# An antibody Fv against the helices and strands of a DUF4864 protein

The surface covered by this antibody Fv belongs to a DUF4864 domain-containing protein from Roseobacteraceae. It combines helices bearing hydrophobic side chains with strands on which aliphatic and charged residues lie side by side, and it extends into the adjoining loops.

Target sequence: MRIKLMAVLMVGALAGPVQAQVTPPPEAPETAVQGIEDVIANQLDALRDRNVDLAFTYASPMIQRLFGGPENFGRMVSQGYPMVWNNASSRFVAQQDLGARILQQVMIQDATGGLHMLEYAMIQVDGAWKTDGVSVLPLPDVGV

Starting Fv: VH: QITLKESGPTLVKPTQTLTLTCTVSGFDLDFQIVHWIRQPPGKALEWLGVIAFGDYKHYNAAFMSRLTITKDNSKNQVVLTMNNMDPVDTATYYCARTEFLGHYIDYWGQGTLVTVSS VL: DIQMTQSPSSLSASVGDRVTITCKASQDITALLAWYQQKPGKAPKLLIYDTKIRYTGVPDRFSGSGYGTDFTFTISSLQPEDIATYFCQQEDDFSNTFGQGTKLEIK

Computed backbone of the complex, before any changes:
């Protein structure tokens, strides 16, 4: 059973109530950007090393409940996201702040040299960044 | 490339059972979410139900008494069965996909019009 | 169940106009809202997900905004090919709810 997504964890770093209407939402701070990239890179490294226990620790509580444990998490990543399971290298491309979530685009090169654009949904739980979702983005049809 | 295609009868008599098949390609049916959605002529989309990972199923309460969704991963098929059809069930029926951890439908079948009349 | 109320139900505008469509959720859905375009006789196509993120290949003139219960979809400069019906959509625990749609016509 899919875990209810209406229970999305609140990120407490949002603008305060008195000042919320004065300025547009800020871009993520430089420290937050580095923290997100580090978490994704560390999770990719753990998966490349087949350390599913470590990789699972970077997953959000919602993802952890959905998969029930590191063994099942590893099996599902290997079957559903083979380019992540067999990642060789990655590049951080773009980031967007959605308030409760930050979306990080990551270009992953798999072990066969294939390129994949992924979008990681990132949330902050008790001050630590966690992966809360991954989507494979389609490549544009540019006639290549 | 990801595709979904609906097939089945285009004309059904009242009280009969409708069976529609969605044939998918370009993704693993074990790991994705497939919806059935219908659209009566000139009206809004109506979500009917979903089949997801682990054979999880969830149906719209308005249809659940006469609706069954099943899948056969080896054939890349998702099957909708809807009992006791009525003329008000005349609609274009779509199957559609949501990626496992997604919240939006990224791929739709072309749809098939099912007319329910005597 | 969450209900999605979309307005207006139809509108008519000229090429080059800015067009705005709104969608209101009966409950807080944070930013988990998508917008679809449906041309006559065709299946819907995804334009915007997570309130404001354009799907791959979607032109820059399409945009979205909002949070919580009130959401807005905008076409910054209407083009002839934008004749369509537009729907918002949300997902809650595998269940989906669609707005009633907005039929957009060119004057």
């Amino acid at each position: 059973m899919r875990i209810k997504l209406m229970a999305v964890l609140m990120v407490g770093a949002l603008a305060g109530p008195v000042q919320a209407q004065v300025t547009p939402p800020p871009e993520a701070p430089e420290t937050a950007v580095q923290g997100i990239e580090d978490v994704i890179a560390n999770q990719l490294d753990a998966l490349r090393d087949r350390n599913v226990d470590l990789a699972f620790t970077y997953a959000s509580p919602m993802i952890q409940r959905l998969f029930g444990g590191p063994e099942n998490f590893g099996r599902m990543v290997s079957q559903g996201y083979p380019m992540v399971w067999n990642n060789a290298s990655s590049r951080f491309v773009a980031q967007q702040d959605l308030g409760a979530r930050i979306l990080q685009q990551v270009m992953i090169q798999d072990a066969t040299g294939g390129l994949h654009m992924l979008e990681y949904a990132m949330i902050q739980v008790d001050g630590a960044w966690k992966t809360d979702g991954v989507s494979v983005l389609p490549l544009p049809d540019v006639g290549v | 490339q990801i595709t979904l295609k609906e097939s089945g009868p285009t004309l059904v008599k009242p009280t009969q059972t409708l069976t529609l098949t969605c044939t998918v390609s370009g993704f693993d049916l074990d790991f994705q979410i497939v919806h059935w959605i219908r659209q009566p002529p000139g009206k809004a989309l109506e979500w009917l139900g979903v089949i997801a990972f682990g054979d999880y199923k969830h149906y719209n309460a308005a249809f659940m008494s006469r609706l069954t969704i099943t899948k056969d991963n080896s054939k890349n098929q998702v099957v909708l069965t809807m009992n006791n059809m009525d003329p008000v069930d005349t609609a274009t029926y779509y199957c559609a996909r949501t990626e496992f951890l997604g919240h939006y439908i990224d791929y739709w079948g072309q749809g098939t019009l099912v007319t329910v009349s005597s | 169940d969450i209900q999605m109320t979309q307005s207006p139900s139809s509108l008519s505008a000229s090429v080059g106009d800015r067009v705005t469509i709104t969608c209101k959720a009966s409950q807080d859905i944070t930013a988990l809202l998508a917008w679809y375009q449906q041309k006559p006789g065709k299946a819907p196509k995804l334009l915007i997900y997570d309130t404001k993120i354009r799907y791959t290949g979607v032109p820059d003139r399409f945009s979205g905004s909002g949070y919580g219960t009130d959401f807005t979809f905008t076409i910054s400069s209407l083009q002839p090919e934008d004749i369509a019906t537009y729907f918002c959509q949300q997902e809650d625990d595998f269940s989906n709810t669609f707005g009633q749609g907005t039929k957009l016509e060119i004057k």

Residues are numbered sequentially along each chain, not by an antibody convention. Binder residues are labelled VH or VL, and unlabelled residues belong to the target. Each mutant is compared with the parent sequence, the best design up to that point. However plausible they seem, the structures and binding effects described here are computed, not measured.

## 1. VL Ala31 to Ser

VL Ala31 lies in CDR-L1. Its contacts are unknown, because the starting Fv cannot be placed reliably on the target. Serine here is predicted to strengthen binding, and the mutant becomes the parent sequence.

The Fv now takes a defined position, with VL Ser31 grazing Leu98 and Arg101. Such faint contacts do not by themselves explain the gain.

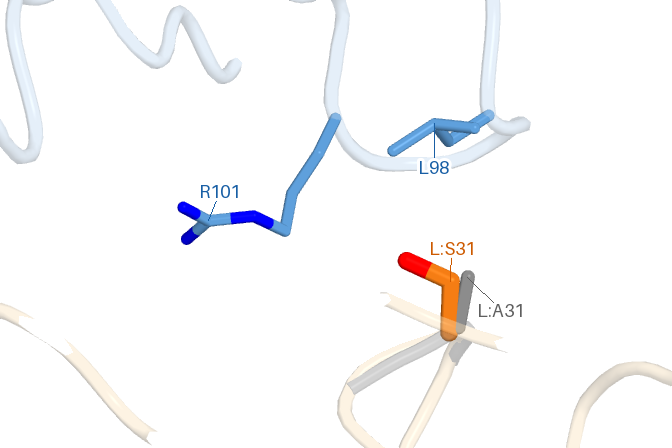
VL Ala31 to Ser beside Leu98 and Arg101, with the old side chain in gray, the new one in orange and target residues in blue. Only one of the repeated predictions is pictured each time, with dashes for its possible hydrogen bonds; the description keeps to bonds found in a majority of the models.

## 2. VL Asp50 to Lys

In CDR-L2, VL Asp50 rests against Leu98 and forms a salt bridge with Arg101. The substitution to lysine is computed to be strongly unfavorable and is dropped.

No dependable binding geometry remains. Reversing the charge probably replaces attraction to Arg101 with repulsion.

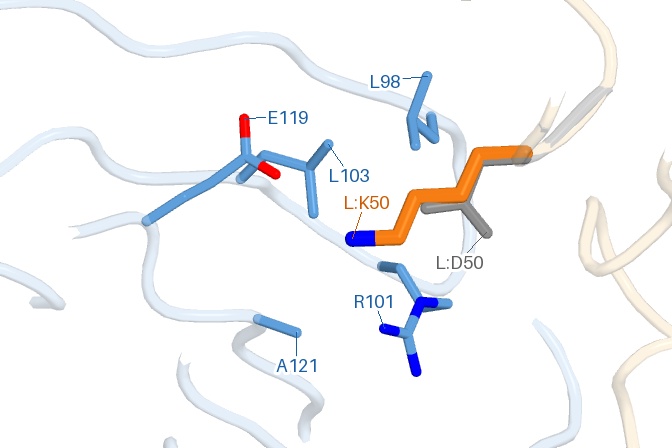
VL Asp50 to Lys, with Leu98, Arg101, Leu103 and Glu119 of the target.

## 3. VL Leu32 to Phe

VL Leu32, in CDR-L1, lies against Arg101. Phenylalanine is predicted to weaken binding, so the leucine stays.

The mutant cannot be positioned with confidence. A rigid aromatic ring may be too bulky for the space beside the arginine, although there is no reliable structure to confirm this.

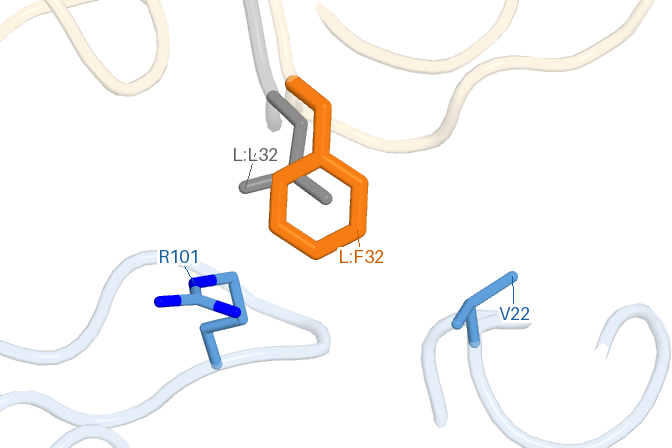
VL Leu32 to Phe, shown with Val22 and Arg101.

## 4. VL Tyr49 to Trp

The framework residue VL Tyr49 makes glancing contact with Glu119. Exchanging it for tryptophan is computed to be unfavorable, and the parent sequence stands.

Again the placement of the Fv becomes uncertain. The larger indole may crowd the interface, and it lacks the hydroxyl that tyrosine can offer a carboxylate.

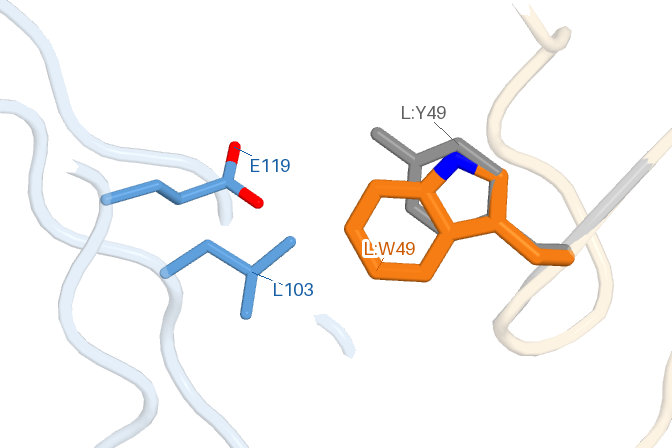
VL Tyr49 to Trp, with the target's Leu103 and Glu119.

## 5. VL Asp93 to Gln

VL Asp93 of CDR-L3 forms a salt bridge with Arg65. With glutamine in its place, predicted binding is essentially unchanged, and the substitution is not kept.

VL Gln93 finds no lasting partner. The lost bridge seems to contribute little, as is common when an ion pair must compete with water.

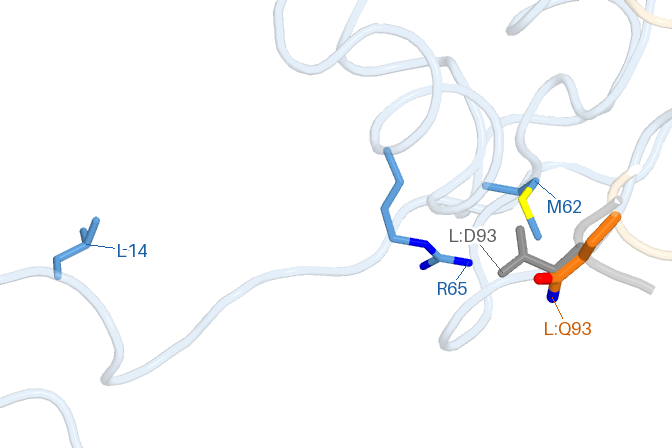
VL Asp93 to Gln, shown with Leu14, Met62 and Arg65.

## 6. VH Phe53 to Asp and VH Phe100 to Tyr

VH Phe53 in CDR-H2 contacts Phe67 and Met76, while VH Phe100 in CDR-H3 meets Leu66, Phe67 and Tyr81. The paired substitutions are computed to be neutral, and neither is retained.

VH Asp53 hydrogen-bonds to Asn72, and VH Tyr100 settles on Phe67 and Met76. Elsewhere, VH Phe31 reaches Arg75, and VH Leu101 gains contact with Tyr81 and a main-chain hydrogen bond with Val134. These additions may simply offset the loss of the CDR-H2 ring.

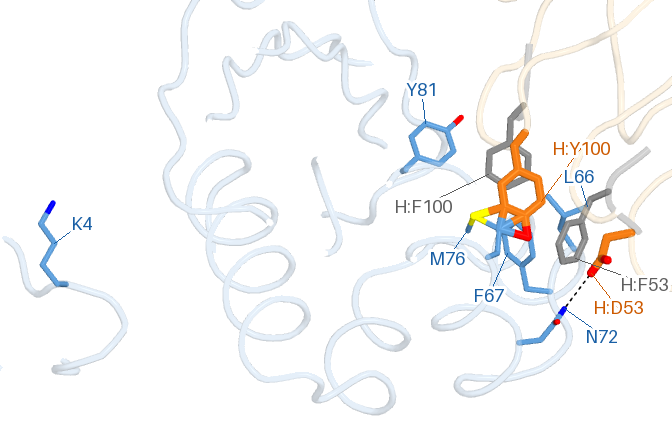
VH Phe53 to Asp and VH Phe100 to Tyr, with Leu66, Phe67, Asn72, Met76 and Tyr81.

## 7. VL Thr30 to Glu and VL Leu32 to Glu

Within CDR-L1, VL Thr30 brushes Ala100 and VL Leu32 leans on Arg101. Glutamate at both positions leaves predicted binding about where it was, so the parent sequence is kept.

VL Glu30 has no steady contact, but VL Glu32 forms a salt bridge with Arg101 and touches Met1. The Fv shifts, bringing VH Tyr56 onto Leu9 and VH Glu99 onto Tyr81 and Val136, while VH Leu101 leaves Ile63. The new ion pair may only repay the cost of desolvation and lost packing.

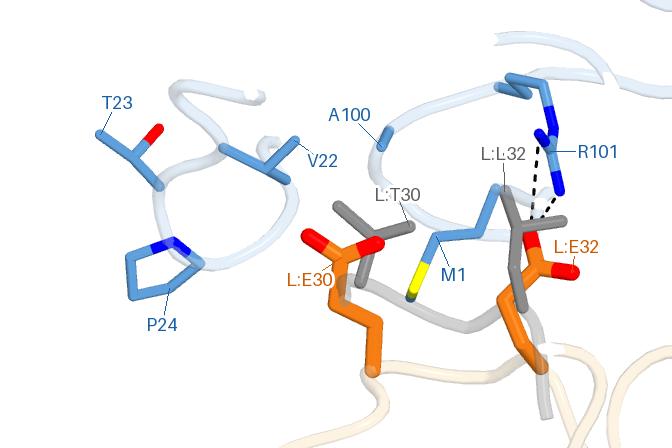
VL Thr30 to Glu and VL Leu32 to Glu, with Met1, Ala100 and Arg101.

## 8. VL Ser31 to Ile

VL Ser31 only skims Leu98 and Arg101. Isoleucine is predicted neither to strengthen nor to weaken binding appreciably, and serine remains.

VL Ile31 packs more fully against both residues, to no evident benefit. Since a nonpolar side chain does about as well, the advantage of serine over alanine is unlikely to rest on its hydroxyl alone.

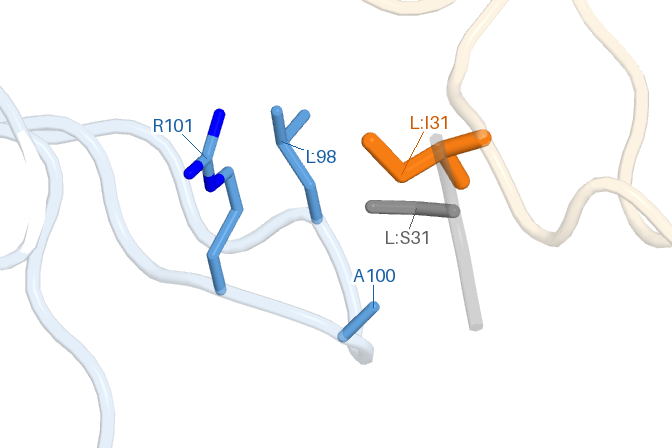
VL Ser31 to Ile beside Leu98, Ala100 and Arg101.

## 9. VL Thr30 to Met

VL Thr30 sits just within reach of Ala100. The change to methionine is computed to make little difference and is set aside.

VL Met30 touches Ala100 just as lightly, though VH Glu99 gains contact with Val136 and VL Asp50 with Leu103. The position appears to lie at the rim, where extra length finds little to bury.

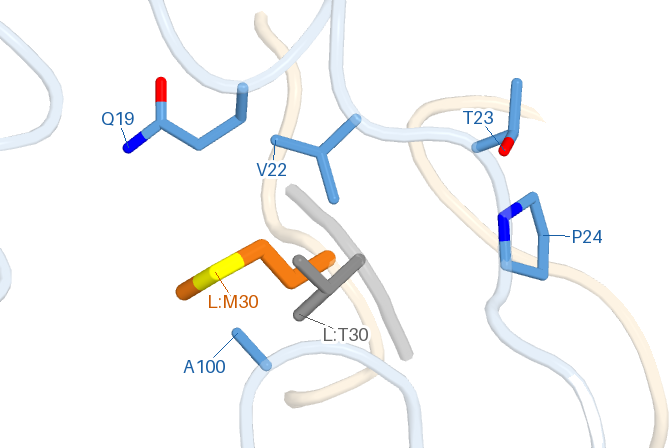
VL Thr30 to Met, shown with Val22, Thr23, Pro24 and Ala100.

## 10. VH Tyr56 to Met

VH Tyr56, in CDR-H2, has no persistent contact with the target. Predicted binding is much the same with methionine, which is not carried forward.

The Fv shifts and VH Met56 grazes Leu66, probably too lightly to matter.

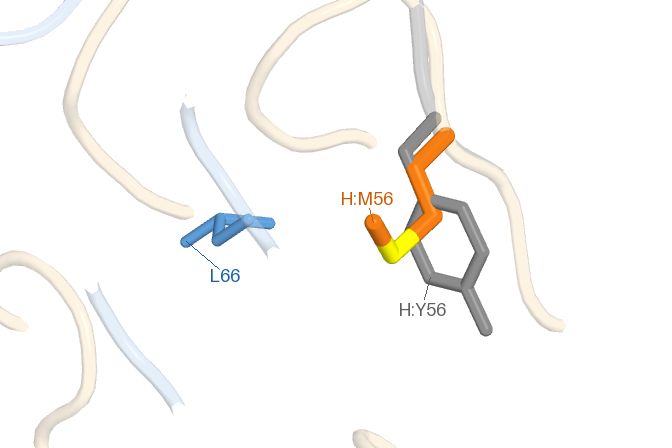
VH Tyr56 to Met, with Leu66 of the target.

## 11. VH Glu99 to Gln and VH His103 to Arg

Both positions belong to CDR-H3. VH Glu99 lies against Ser135 and hydrogen-bonds to the backbone of Val136, while VH His103 hydrogen-bonds to Arg101. Together the substitutions are computed to be favorable, and both enter the parent sequence.

VH Gln99 preserves the glutamate's contacts and also packs against Val136. As the Fv shifts, VH Leu101 gives up Ile63 for Tyr81, which it both touches and hydrogen-bonds through its own backbone, and VL Asp50 reaches Leu103. VH Arg103 ends up near the like charge of Lys4, which offers no obvious benefit. A neutral amide may be easier to bury against the strand than a carboxylate, but this mutant cannot separate the two effects.

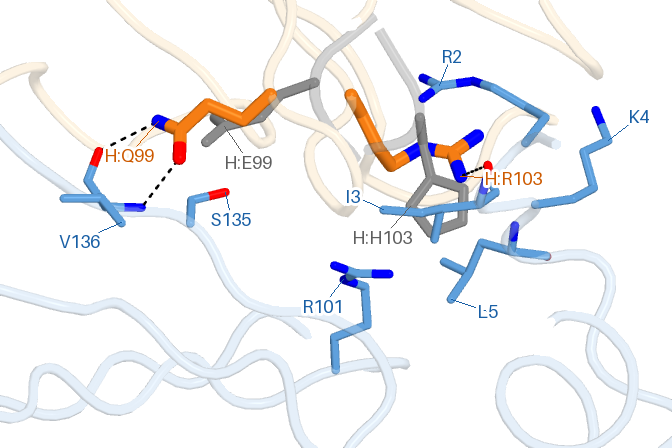
VH Glu99 to Gln and VH His103 to Arg, with Lys4, Arg101, Ser135 and Val136.

## 12. VH Phe100 to Leu

In the current parent sequence, VH Phe100 rests on Phe67 and Met76. Leucine is predicted to strengthen binding and is adopted.

VH Leu100 keeps only the Met76 contact. The Fv moves, so that VH Leu101 also meets Met76 and VL Thr30 closes on Ala100, while VH Phe53 leaves Met76 and VL Asp93 leaves Lys4. The smaller side chain may let the loop seat better than an aromatic ring does.

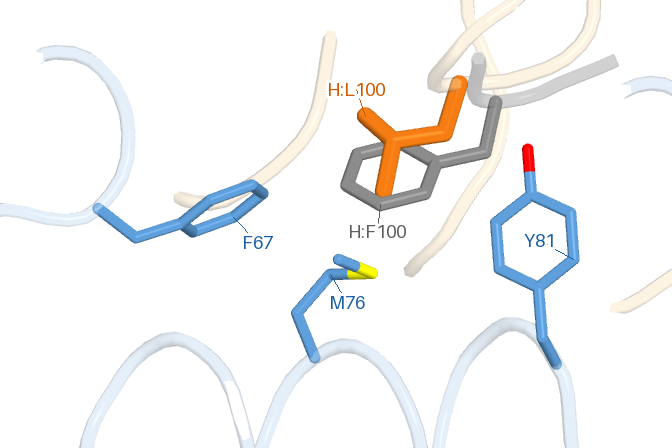
VH Phe100 to Leu, shown with Phe67, Met76 and Tyr81.

## 13. VH Thr98 to Phe

VH Thr98, at the base of CDR-H3, makes no stable contact with the target. Phenylalanine here is computed to be unfavorable and is discarded.

VH Phe98 reaches Met62, but with the Fv bound in a different orientation. The ring probably disturbs the loop's seating, at a cost that the new contact does not recover.

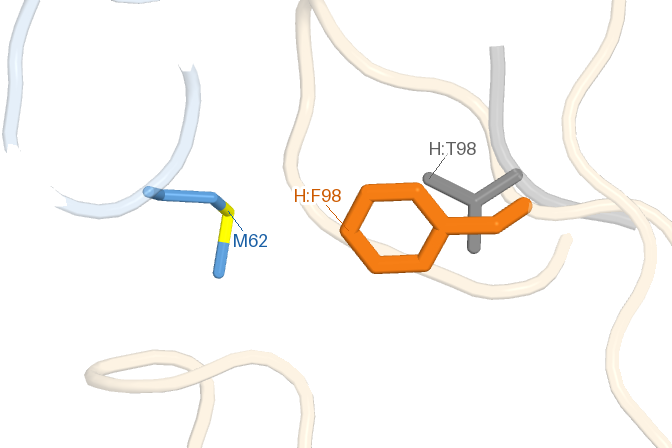
VH Thr98 to Phe, with the target's Met62.

## 14. VH Leu101 to Ile

VH Leu101 of CDR-H3 nestles among Ile63, Phe67, Met76, Tyr81, Gly133 and Val134, and its backbone hydrogen-bonds to Tyr81 and to the main chain of Val134. Its isomer isoleucine is predicted to weaken binding, so leucine is retained.

VH Ile101 keeps most of the packing but loses Met76 and the hydrogen bonds. Branching at the beta carbon likely keeps the backbone from approaching its partners, making shape as important here as hydrophobicity.

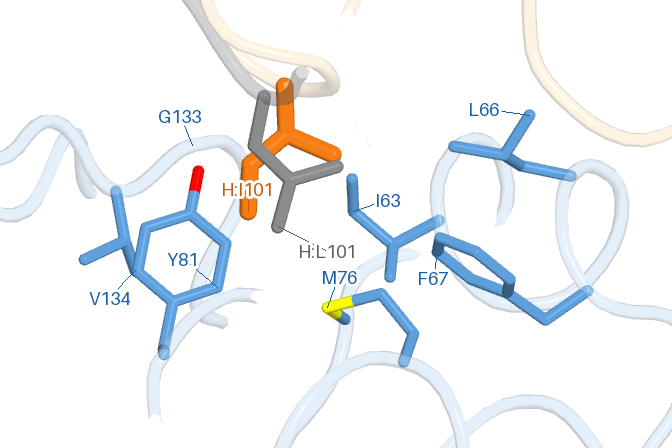
VH Leu101 to Ile among Ile63, Phe67, Met76, Tyr81, Gly133 and Val134.

## 15. VH Asp30 to Glu and VL Asp92 to Tyr

VH Asp30 in CDR-H1 has no regular partner, and VL Asp92 in CDR-L3 just reaches Arg2. The double substitution has no clear effect on predicted binding, and the parent sequence stands.

VH Glu30 remains unengaged, while VL Tyr92 brushes Leu14, Gly16 and Pro17. The Fv shifts and VL Thr30 loses its packing with Ala100. Both substituted positions appear peripheral.

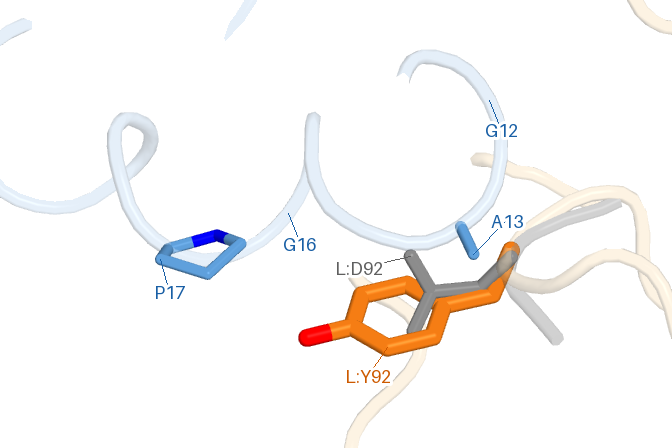
VL Asp92 to Tyr, shown with Gly12, Ala13, Gly16 and Pro17.

## 16. VH Gln99 to Glu

VH Gln99 lies along Ser135 and Val136, hydrogen-bonded to the backbone of the latter. Restoring the original glutamate is computed to be unfavorable, so glutamine stays.

VH Glu99 merely grazes Ser135. In the shifted complex, VH Leu101 loses its hydrogen bond to Tyr81 and VL Tyr49 loses its hydrogen bond and packing with Glu119, although VH Phe53 gains Arg75 and Met76 and VH Tyr56 gains Leu66. This reversion isolates a contribution from the glutamine. Its uncharged amide, able to donate as well as accept hydrogen bonds, probably suits the strand's backbone better.

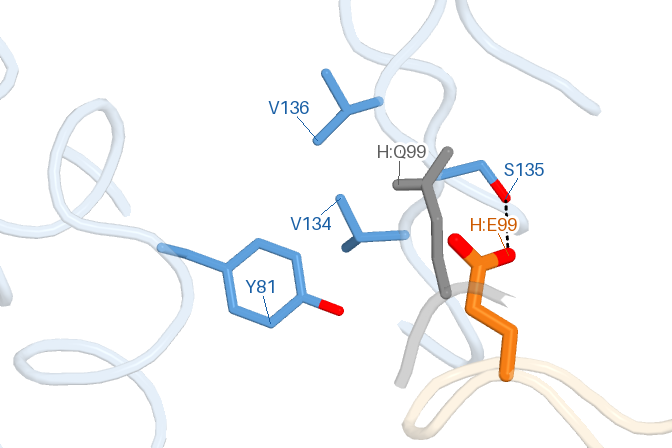
VH Gln99 to Glu, with Tyr81, Val134, Ser135 and Val136.

## 17. VL Ile53 to Gln

VL Ile53, in CDR-L2, covers Gln96, Leu98 and Leu103. Glutamine is predicted to weaken binding and is not adopted.

VL Gln53 holds on to Gln96 and Leu103 but loses Leu98. The Fv shifts, loosening VL Thr30 from Ala100, while Arg2 gains a salt bridge with VL Glu91 and hydrogen bonds to the backbones of VH Leu100 and VH Gly102. These polar additions apparently fail to replace an aliphatic side chain on the leucine patch.

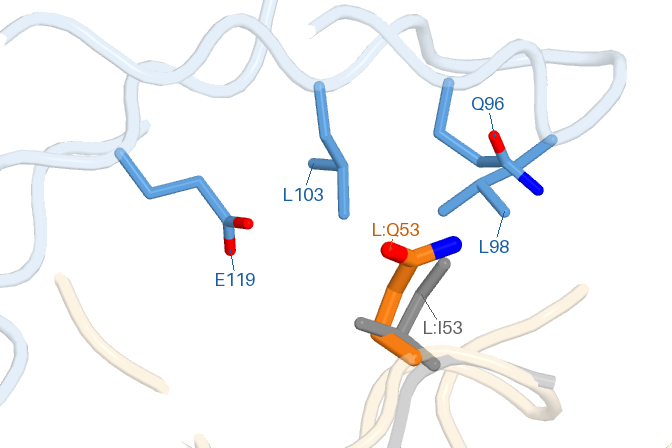
VL Ile53 to Gln, shown with Gln96, Leu98, Leu103 and Glu119.

## What the target asks of a binder

The best design is mutant 12, which carries VL Ala31 to Ser, VH Glu99 to Gln, VH Phe100 to Leu and VH His103 to Arg. It is predicted to bind far better than the starting Fv, with a confidently modelled interface.

Final Fv: VH: QITLKESGPTLVKPTQTLTLTCTVSGFDLDFQIVHWIRQPPGKALEWLGVIAFGDYKHYNAAFMSRLTITKDNSKNQVVLTMNNMDPVDTATYYCARTQLLGRYIDYWGQGTLVTVSS VL: DIQMTQSPSSLSASVGDRVTITCKASQDITSLLAWYQQKPGKAPKLLIYDTKIRYTGVPDRFSGSGYGTDFTFTISSLQPEDIATYFCQQEDDFSNTFGQGTKLEIK

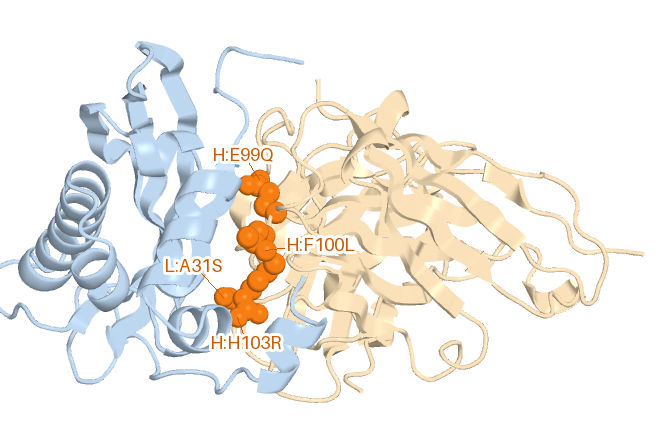
The whole final complex, with the target in pale blue, the binder in pale orange and side chains that differ from the start as orange spheres.

The predictions favor an interface centered on CDR-H3. Leucine at VH 101 fits between the hydrophobic helices and the strand at Val134, with its backbone free to form hydrogen bonds. Beside it, leucine is preferred to phenylalanine at VH 100, against Met76, and a neutral amide to an acid at VH 99, against Ser135 and Val136. VH Arg103 is never tested alone and finishes near the like charge of Arg101, so its value is uncertain.

In VL, the predictions favor an aliphatic residue at position 53 over Leu98 and Leu103, tyrosine at 49 facing Glu119, and serine or isoleucine over alanine at 31. Aspartate is much preferred to lysine at VL 50, although in the final model it packs against the leucine patch without its earlier salt bridge. Substitutions at the rim, including VL 30, 92 and 93 and VH 30 and 56, make little computed difference.

The features to avoid, by these predictions, are a positive charge at VL 50, added aromatic bulk at VL 32, VL 49 or VH 98, beta branching at VH 101, a negative charge at VH 99 and a polar side chain at VL 53.